Researcher: The target is a BrnT family toxin from Verrucomicrobiota, possibly just one domain of it: MEFDWINSPAGLGDLTPREVEETFEDPFSIRLLPELDDSSDARYFILGRAVSGKLLFTVFWTDGKRYRIIQSRVMTEAEAGFYERKNAELNN

The starting nanobody is: QVQLVESGGGSVQAGGSLRLSCAASGYTASILSTAWFRQAPGKGDERVAVIRRDSGSTNYADSVKGRFTISQDNAKNTVYLQMNSLKPEDTALYYCASAVKVLGLSFYVNWGQGTQVTVSS

The predicted pose of the binder on its target:
């Protein structure tokens, strides 16, 4: 997994690149693709937990080998709830 | 939670046909639509076909129109992709995904592991 930070917009706020990369290593991460986004530059979303415990929502593009981060932020309460509920289902 | 398992991949000569299956299990009532995607090495993912569970409405990528047909058997919770007139450029890992409602919007959330399709000249 290779991240392309050179071309990523400045969409991290106070987050570090390493924290964002950690969420892709989260075994409970959830990848989402908006159904109505039919462009050739489809944007994926990932909900994942960094090593620090931060729950991050990240928007990215990938060609299967390289990952370009477009935006990352802490999850909203609703997003965190979805993340926790879906992972609770997997553990039952 | 929904699990998706693909089958039907393999090797075929150009001009040949294959039929892929995407079997869903678990909470299948949550599924709004099912799509087939493909990924060739070094290329981004391409959504090749979509079928809406409730209406049966379909949509196709221009690259496959007239050659591929998506269909569903909701009694078996299975979605099919009939691939005819196959070309070498159709060679890819094919995988299905199901879309569900998340936070008021529709997202592909359940992803299969994929089945390899190889088309030789």
């Amino acid at each position: 997994m290779e991240f392309d930070w050179i071309n990523s917009p400045a969409g991290l706020g106070d987050l570090t690149p390493r924290e964002v990369e950690e969420t892709f290593e989260d075994p409970f991460s959830i990848r989402l693709l908006p159904e109505l986004d039919d462009s050739s530059d489809a944007r994926y979303f990932i909900l994942g937990r960094a090593v620090s415990g931060k729950l991050l929502f990240t928007v990215f593009w990938t060609d299967g080998k390289r990952y370009r981060i477009i935006q990352s932020r802490v999850m909203t309460e609703a997003e965190a709830g979805f993340y926790e509920r879906k992972n609770a289902e997997l553990n039952n | 939670q929904v699990q998706l398992v693909e089958s039907g991949g393999g090797s075929v000569q150009a001009g040949g046909s294959l039929r892929l299956s995407c079997a869903a299990s678990g909470y299948t009532a949550s599924i709004l639509s099912t799509a087939w995607f493909r990924q060739a090495p070094g290329k981004g993912d391409e959504r090749v076909a979509v079928i809406r569970r409730d209406s049966g409405s379909t949509n196709y990528a221009d690259s496959v129109k007239g050659r591929f047909t998506i269909s569903q058997d909701n009694a078996k919770n299975t979605v099919y992709l009939q691939m005819n007139s196959l070309k070498p450029e159709d060679t890819a890992l094919y995988y299905c995904a199901s879309a569900v409602k998340v936070l008021g919007l529709s997202f592909y959330v359940n992803w299969g592991q994929g089945t390899q399709v190889t088309v030789s000249s």

Numbering each chain sequentially, with no antibody scheme, where does the nanobody sit?

Modeller: Its CDR3 lies along the target's strand from Arg31 to Pro34 and reaches the helical residues Ala78, Glu79, Phe82 and Lys86. The target's loop residue Glu35 meets all three CDRs, while the nanobody's framework touches target Leu33, Asp38 and Tyr44, among others. Every structure and binding effect here is computed, not measured.

Researcher: The starting design is our reference. The first round combines Ser33 to Lys in CDR1 with Ser106 to Tyr and Asn110 to Tyr in CDR3. Both serines hydrogen-bond to target Glu35, and Asn110 to target Lys86. What happens?

Modeller: Predicted binding is greatly reduced, and no reliable pose emerges. Larger side chains may crowd these polar contacts, but the three effects cannot be separated.

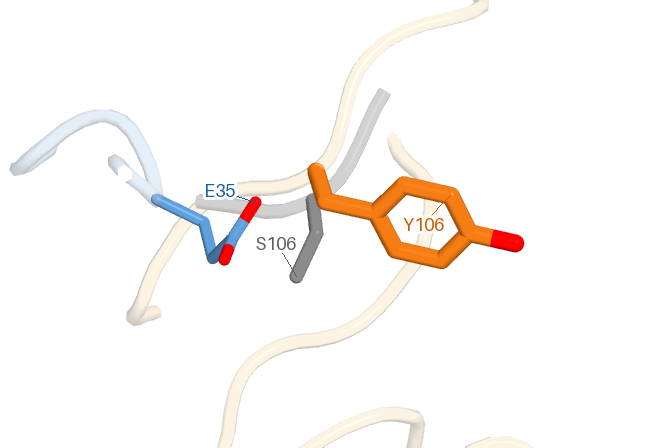
Ser106 to Tyr beside target Glu35, with the old side chain gray, the new one orange and target residues blue. Here and below, any dashes link polar atoms that lie close in one sampled model; a bond that most other predictions lack is treated as absent in the text.

Researcher: Next is Phe107 to Leu in CDR3. The ring packs against target Leu32, Leu33, Pro34 and Phe45.

Modeller: This is expected to reduce affinity. The pose is uncertain, but leucine probably fills that hydrophobic patch less completely.

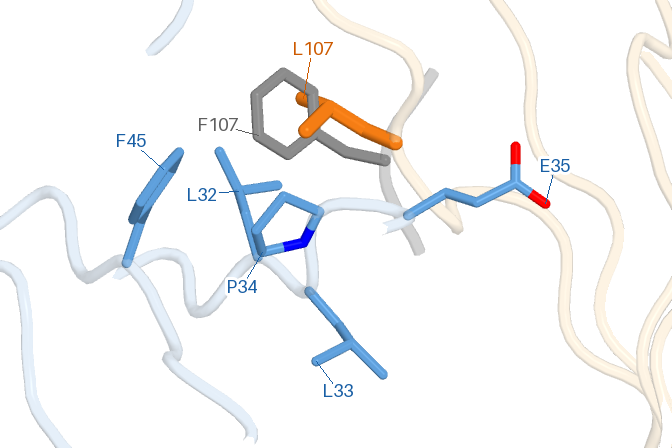
Phe107 to Leu among target Leu32, Leu33, Pro34, Glu35 and Phe45.

Researcher: What about Ser33 to Arg alone, replacing a hydrogen-bond partner of target Glu35?

Modeller: Predicted binding is sharply reduced, with no dependable pose. A positive charge seems to suit glutamate, but the nanobody's Arg52 already pairs with it, and a long side chain may not fit here.

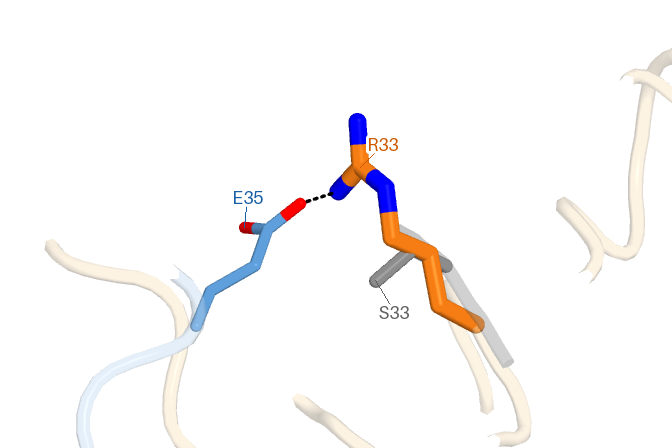
Ser33 to Arg near target Glu35.

Researcher: Now Ser33 to Lys, Leu103 to Ile and Phe107 to Asn together. Ser33 bonds to target Glu35, Leu103 in CDR3 rests on target Ala78 and Glu79, and Phe107 covers the hydrophobic patch.

Modeller: A large loss of affinity is expected, and the placement is unresolved. Polar asparagine seems ill suited to that patch, and position 33 is again long and charged, though no mutation is isolated.

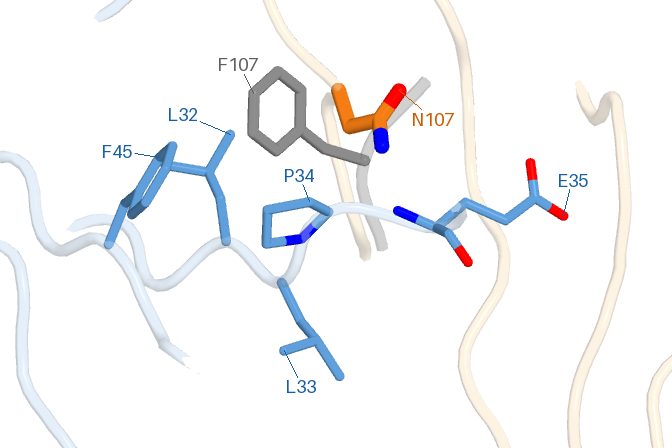
Phe107 to Asn, laid onto the reference pose, with target Leu32, Leu33, Pro34, Glu35 and Phe45.

Researcher: How does Tyr108 to Ile fare? This CDR3 tyrosine pairs its backbone with target Leu33 and packs on Leu33 and Glu35.

Modeller: Predicted binding is much reduced. There is no trustworthy pose, but since isoleucine could make the same backbone bond, I suspect the missing ring matters.

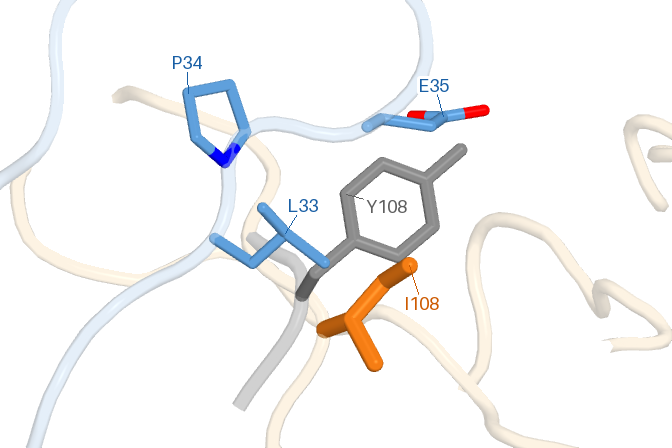
Tyr108 to Ile beside target Leu33, Pro34 and Glu35.

Researcher: Another round stays in CDR3: Leu103 to Arg, Phe107 to Leu and Val109 to Ile. Leu103 touches target Ala78 and Glu79, Phe107 the patch, and Val109 target Leu32.

Modeller: The combination is expected to reduce affinity heavily, and it finds no convincing pose. The drop exceeds that of Phe107 to Leu alone, so one or both of the other mutations probably add to it.

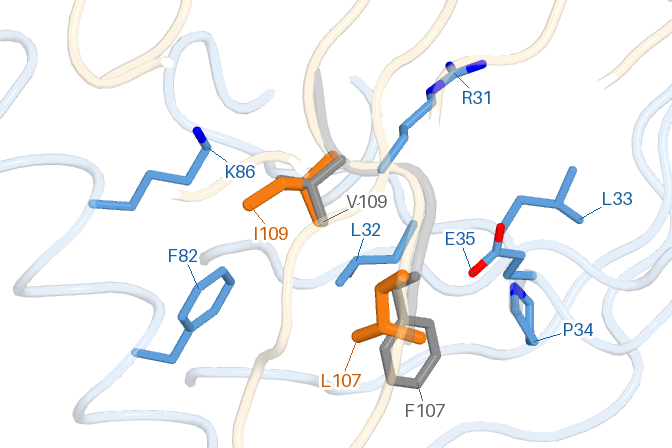
Phe107 to Leu and Val109 to Ile, laid onto the reference pose, near target Arg31 to Glu35, Phe82 and Lys86.

Researcher: And Val102 to Ile? This CDR3 valine packs against target Leu32 and Phe82.

Modeller: Predicted binding is reduced, leaving the pose in doubt. The space may be too snug for even one more carbon.

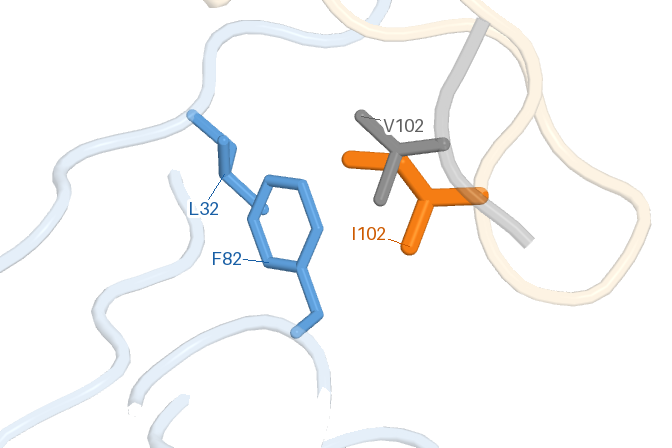
Val102 to Ile with target Leu32 and Phe82.

Researcher: Consider Val50 to Ser, Leu103 to Gln and Tyr108 to Ser. Val50 in CDR2 only grazes target Glu35, Leu103 meets target Ala78 and Glu79, and Tyr108 lies on target Leu33 and Glu35.

Modeller: Expected affinity is greatly reduced, with no settled pose. All three trade nonpolar surface for polar groups, and losing the ring at 108 may be enough by itself.

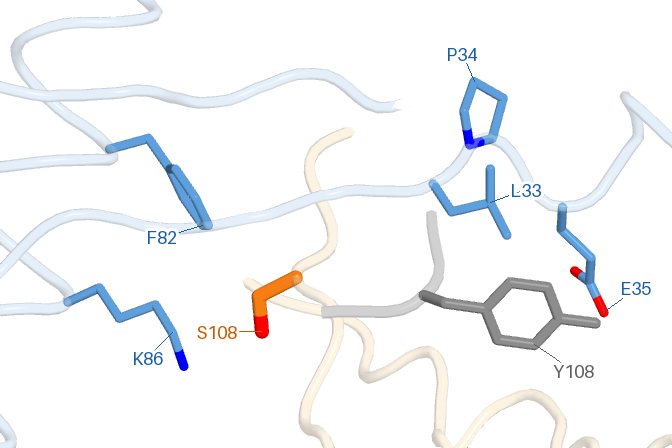
Tyr108 to Ser, laid onto the reference pose, near target Leu33, Pro34, Glu35, Phe82 and Lys86.

Researcher: Then come Asp54 to Ser, Ser106 to Val and Val109 to His. Asp54 in CDR2 has no lasting contact, Ser106 bonds to target Glu35 through backbone and side chain, and Val109 touches target Leu32.

Modeller: Here predicted binding is strongly reduced, and the complex is poorly defined. A larger, polar histidine may sit badly against Leu32, but it is not tested alone.

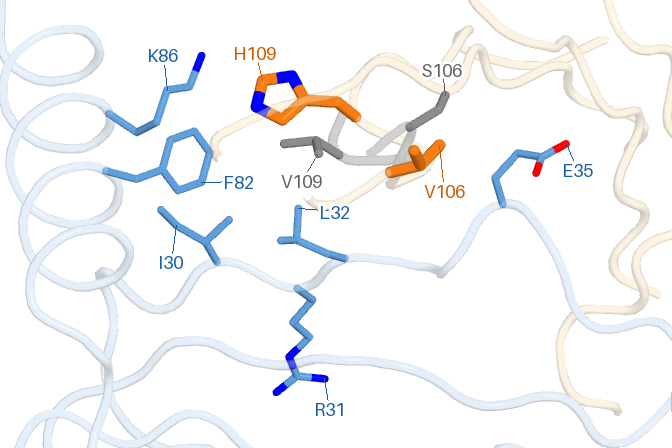
Ser106 to Val and Val109 to His near target Ile30, Arg31, Leu32, Glu35, Phe82 and Lys86.

Researcher: What of Ala99 to Leu, at a CDR3 position that just brushes target Glu35?

Modeller: That is expected to reduce affinity. Without a reliable pose, I can only infer that leucine crowds the groups around the glutamate.

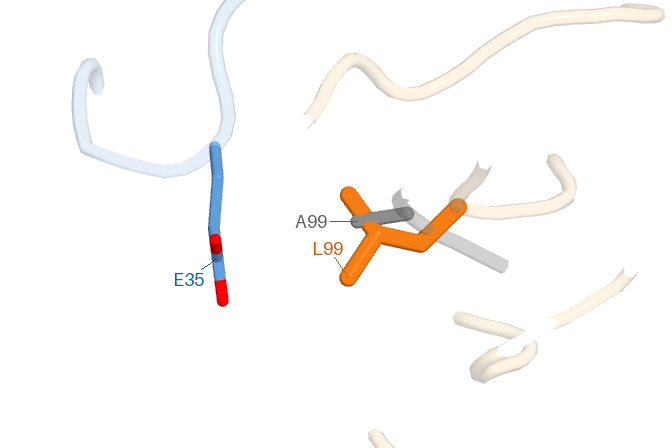
Ala99 to Leu near target Glu35.

Researcher: Now Asp54 to Ser, Val100 to Ser and Ser106 to Ile. Neither Asp54 nor CDR3's Val100 holds a target contact, while Ser106 has its bonds to target Glu35.

Modeller: Predicted binding is improved, and this becomes the reference, with all three mutations kept. Ile106 retains the backbone bond and packing with Glu35 but loses the side-chain bond. Neither new serine engages the target steadily, so the contacts do not explain the gain.

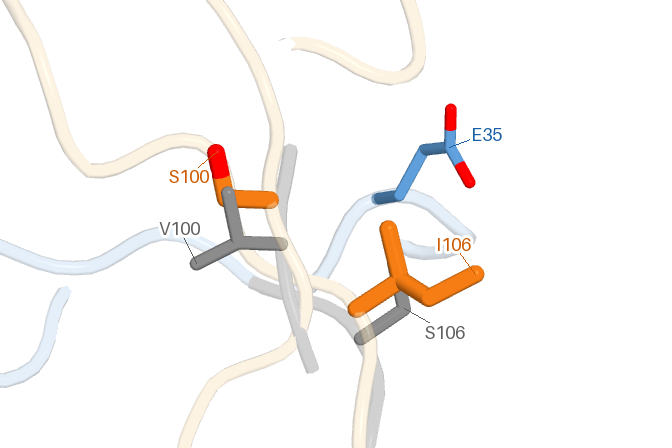
Ser106 to Ile and Val100 to Ser with target Glu35.

Researcher: On that reference, take Arg52 to Lys, Phe107 to Leu and Tyr108 to Trp. Arg52 in CDR2 forms a salt bridge with target Glu35, Phe107 covers the patch, and Tyr108 lies on target Leu33 and Glu35.

Modeller: Predicted binding is essentially unchanged, so the reference stays. Lys52 loses the salt bridge, and Leu107 keeps the patch except for target Phe45. Trp108 preserves the tyrosine's contacts and adds a hydrogen bond to the Glu35 backbone, which may offset those losses.

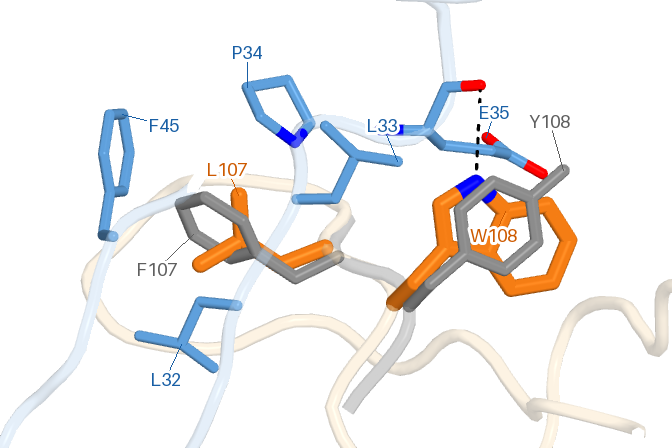
Tyr108 to Trp and Phe107 to Leu with target Leu32, Leu33, Pro34, Glu35 and Phe45.

Researcher: What does Val102 to Tyr do, where the valine meets target Leu32 and Phe82?

Modeller: It is expected to reduce affinity severely, and no credible pose remains. Together with the isoleucine result, this suggests little spare room.

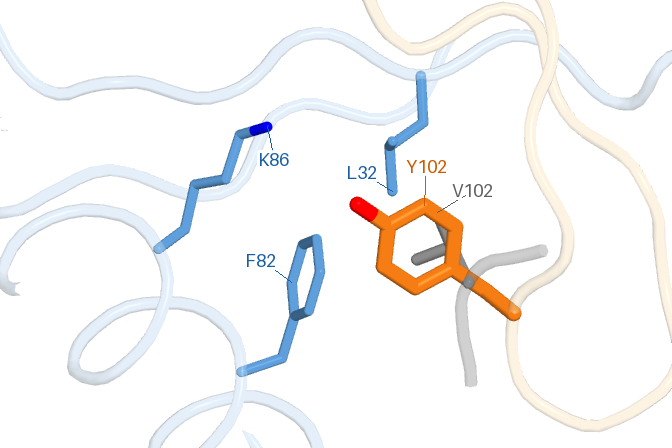
Val102 to Tyr, laid onto the reference pose, near target Leu32, Phe82 and Lys86.

Researcher: Next, Ile106 to Ser restores the original residue. The isoleucine packs on target Glu35 and shares a backbone bond with it.

Modeller: Expected affinity is about the same, and the reference keeps Ile106. Serine regains its side-chain bond to no evident benefit. The earlier gain therefore probably comes from Ser54, Ser100 or both.

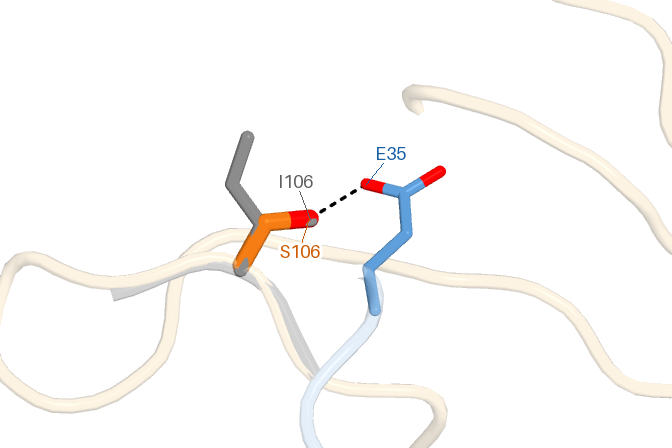
Ile106 to Ser beside target Glu35.

Researcher: And Leu105 to Gly, a CDR3 position with no persistent target contact?

Modeller: This is expected to enhance affinity, and the reference takes on Gly105. Glycine makes no steady contact either, and the nanobody's Leu103 loses its packing on target Ala78. Contacts do not account for the improvement, though glycine might let the loop bend more comfortably.

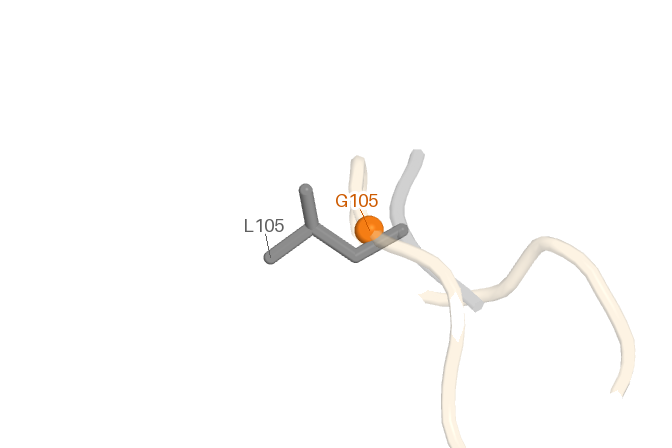
Leu105 to Gly, with no target residue close enough to draw.

Researcher: How about Phe107 to Ile, replacing the ring on target Leu32, Leu33, Pro34 and Phe45?

Modeller: Predicted binding is greatly reduced, with no secure pose. Hydrophobicity alone seems insufficient, as branched isoleucine probably cannot match the ring's shape and reach.

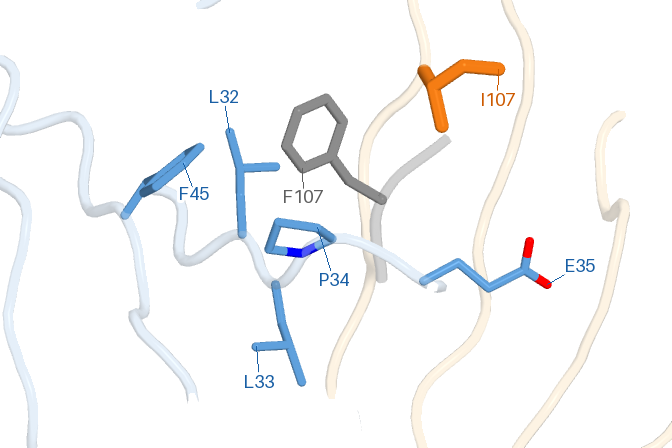
Phe107 to Ile, laid onto the reference pose, among target Leu32, Leu33, Pro34, Glu35 and Phe45.

Researcher: Which design is best overall?

Modeller: The one carrying Asp54 to Ser, Val100 to Ser, Leu105 to Gly and Ser106 to Ile. Its predicted binding is much improved over the start, with moderate confidence in the interface: QVQLVESGGGSVQAGGSLRLSCAASGYTASILSTAWFRQAPGKGDERVAVIRRSSGSTNYADSVKGRFTISQDNAKNTVYLQMNSLKPEDTALYYCASASKVLGGIFYVNWGQGTQVTVSS

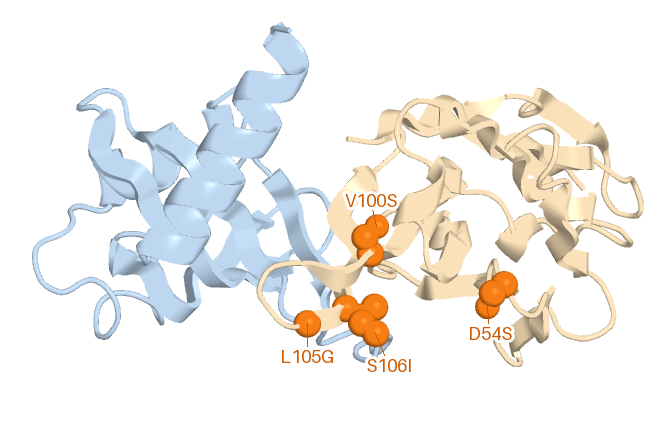
The final complex, with the target pale blue, the nanobody pale orange and side chains that differ from the start as orange spheres.

Researcher: What does this target want from a binder?

Modeller: The predictions favor keeping the CDR3 backbone bonds from position 106 to target Glu35 and from 108 to target Leu33. Position 107 does best with phenylalanine on the hydrophobic patch, and 108 with an aromatic ring, while 106 accepts serine or isoleucine. Valine suits 102 against target Phe82, and it is worth keeping at 109 against target Leu32, although changes there came only in combinations.

Around target Glu35, they favor small Ser33 and Ala99, with Arg52 supplying the charge. The nanobody's Leu103, Asn110 and framework residues Phe37, Asp45, Arg47 and Trp111 complete the interface, though none is tested alone.

They disfavor long positive side chains at 33, extra bulk at 99 or 102, and isoleucine at 107 or 108. The predicted gains come with smaller residues away from the contacts: glycine at 105, and serine at 54, 100 or both.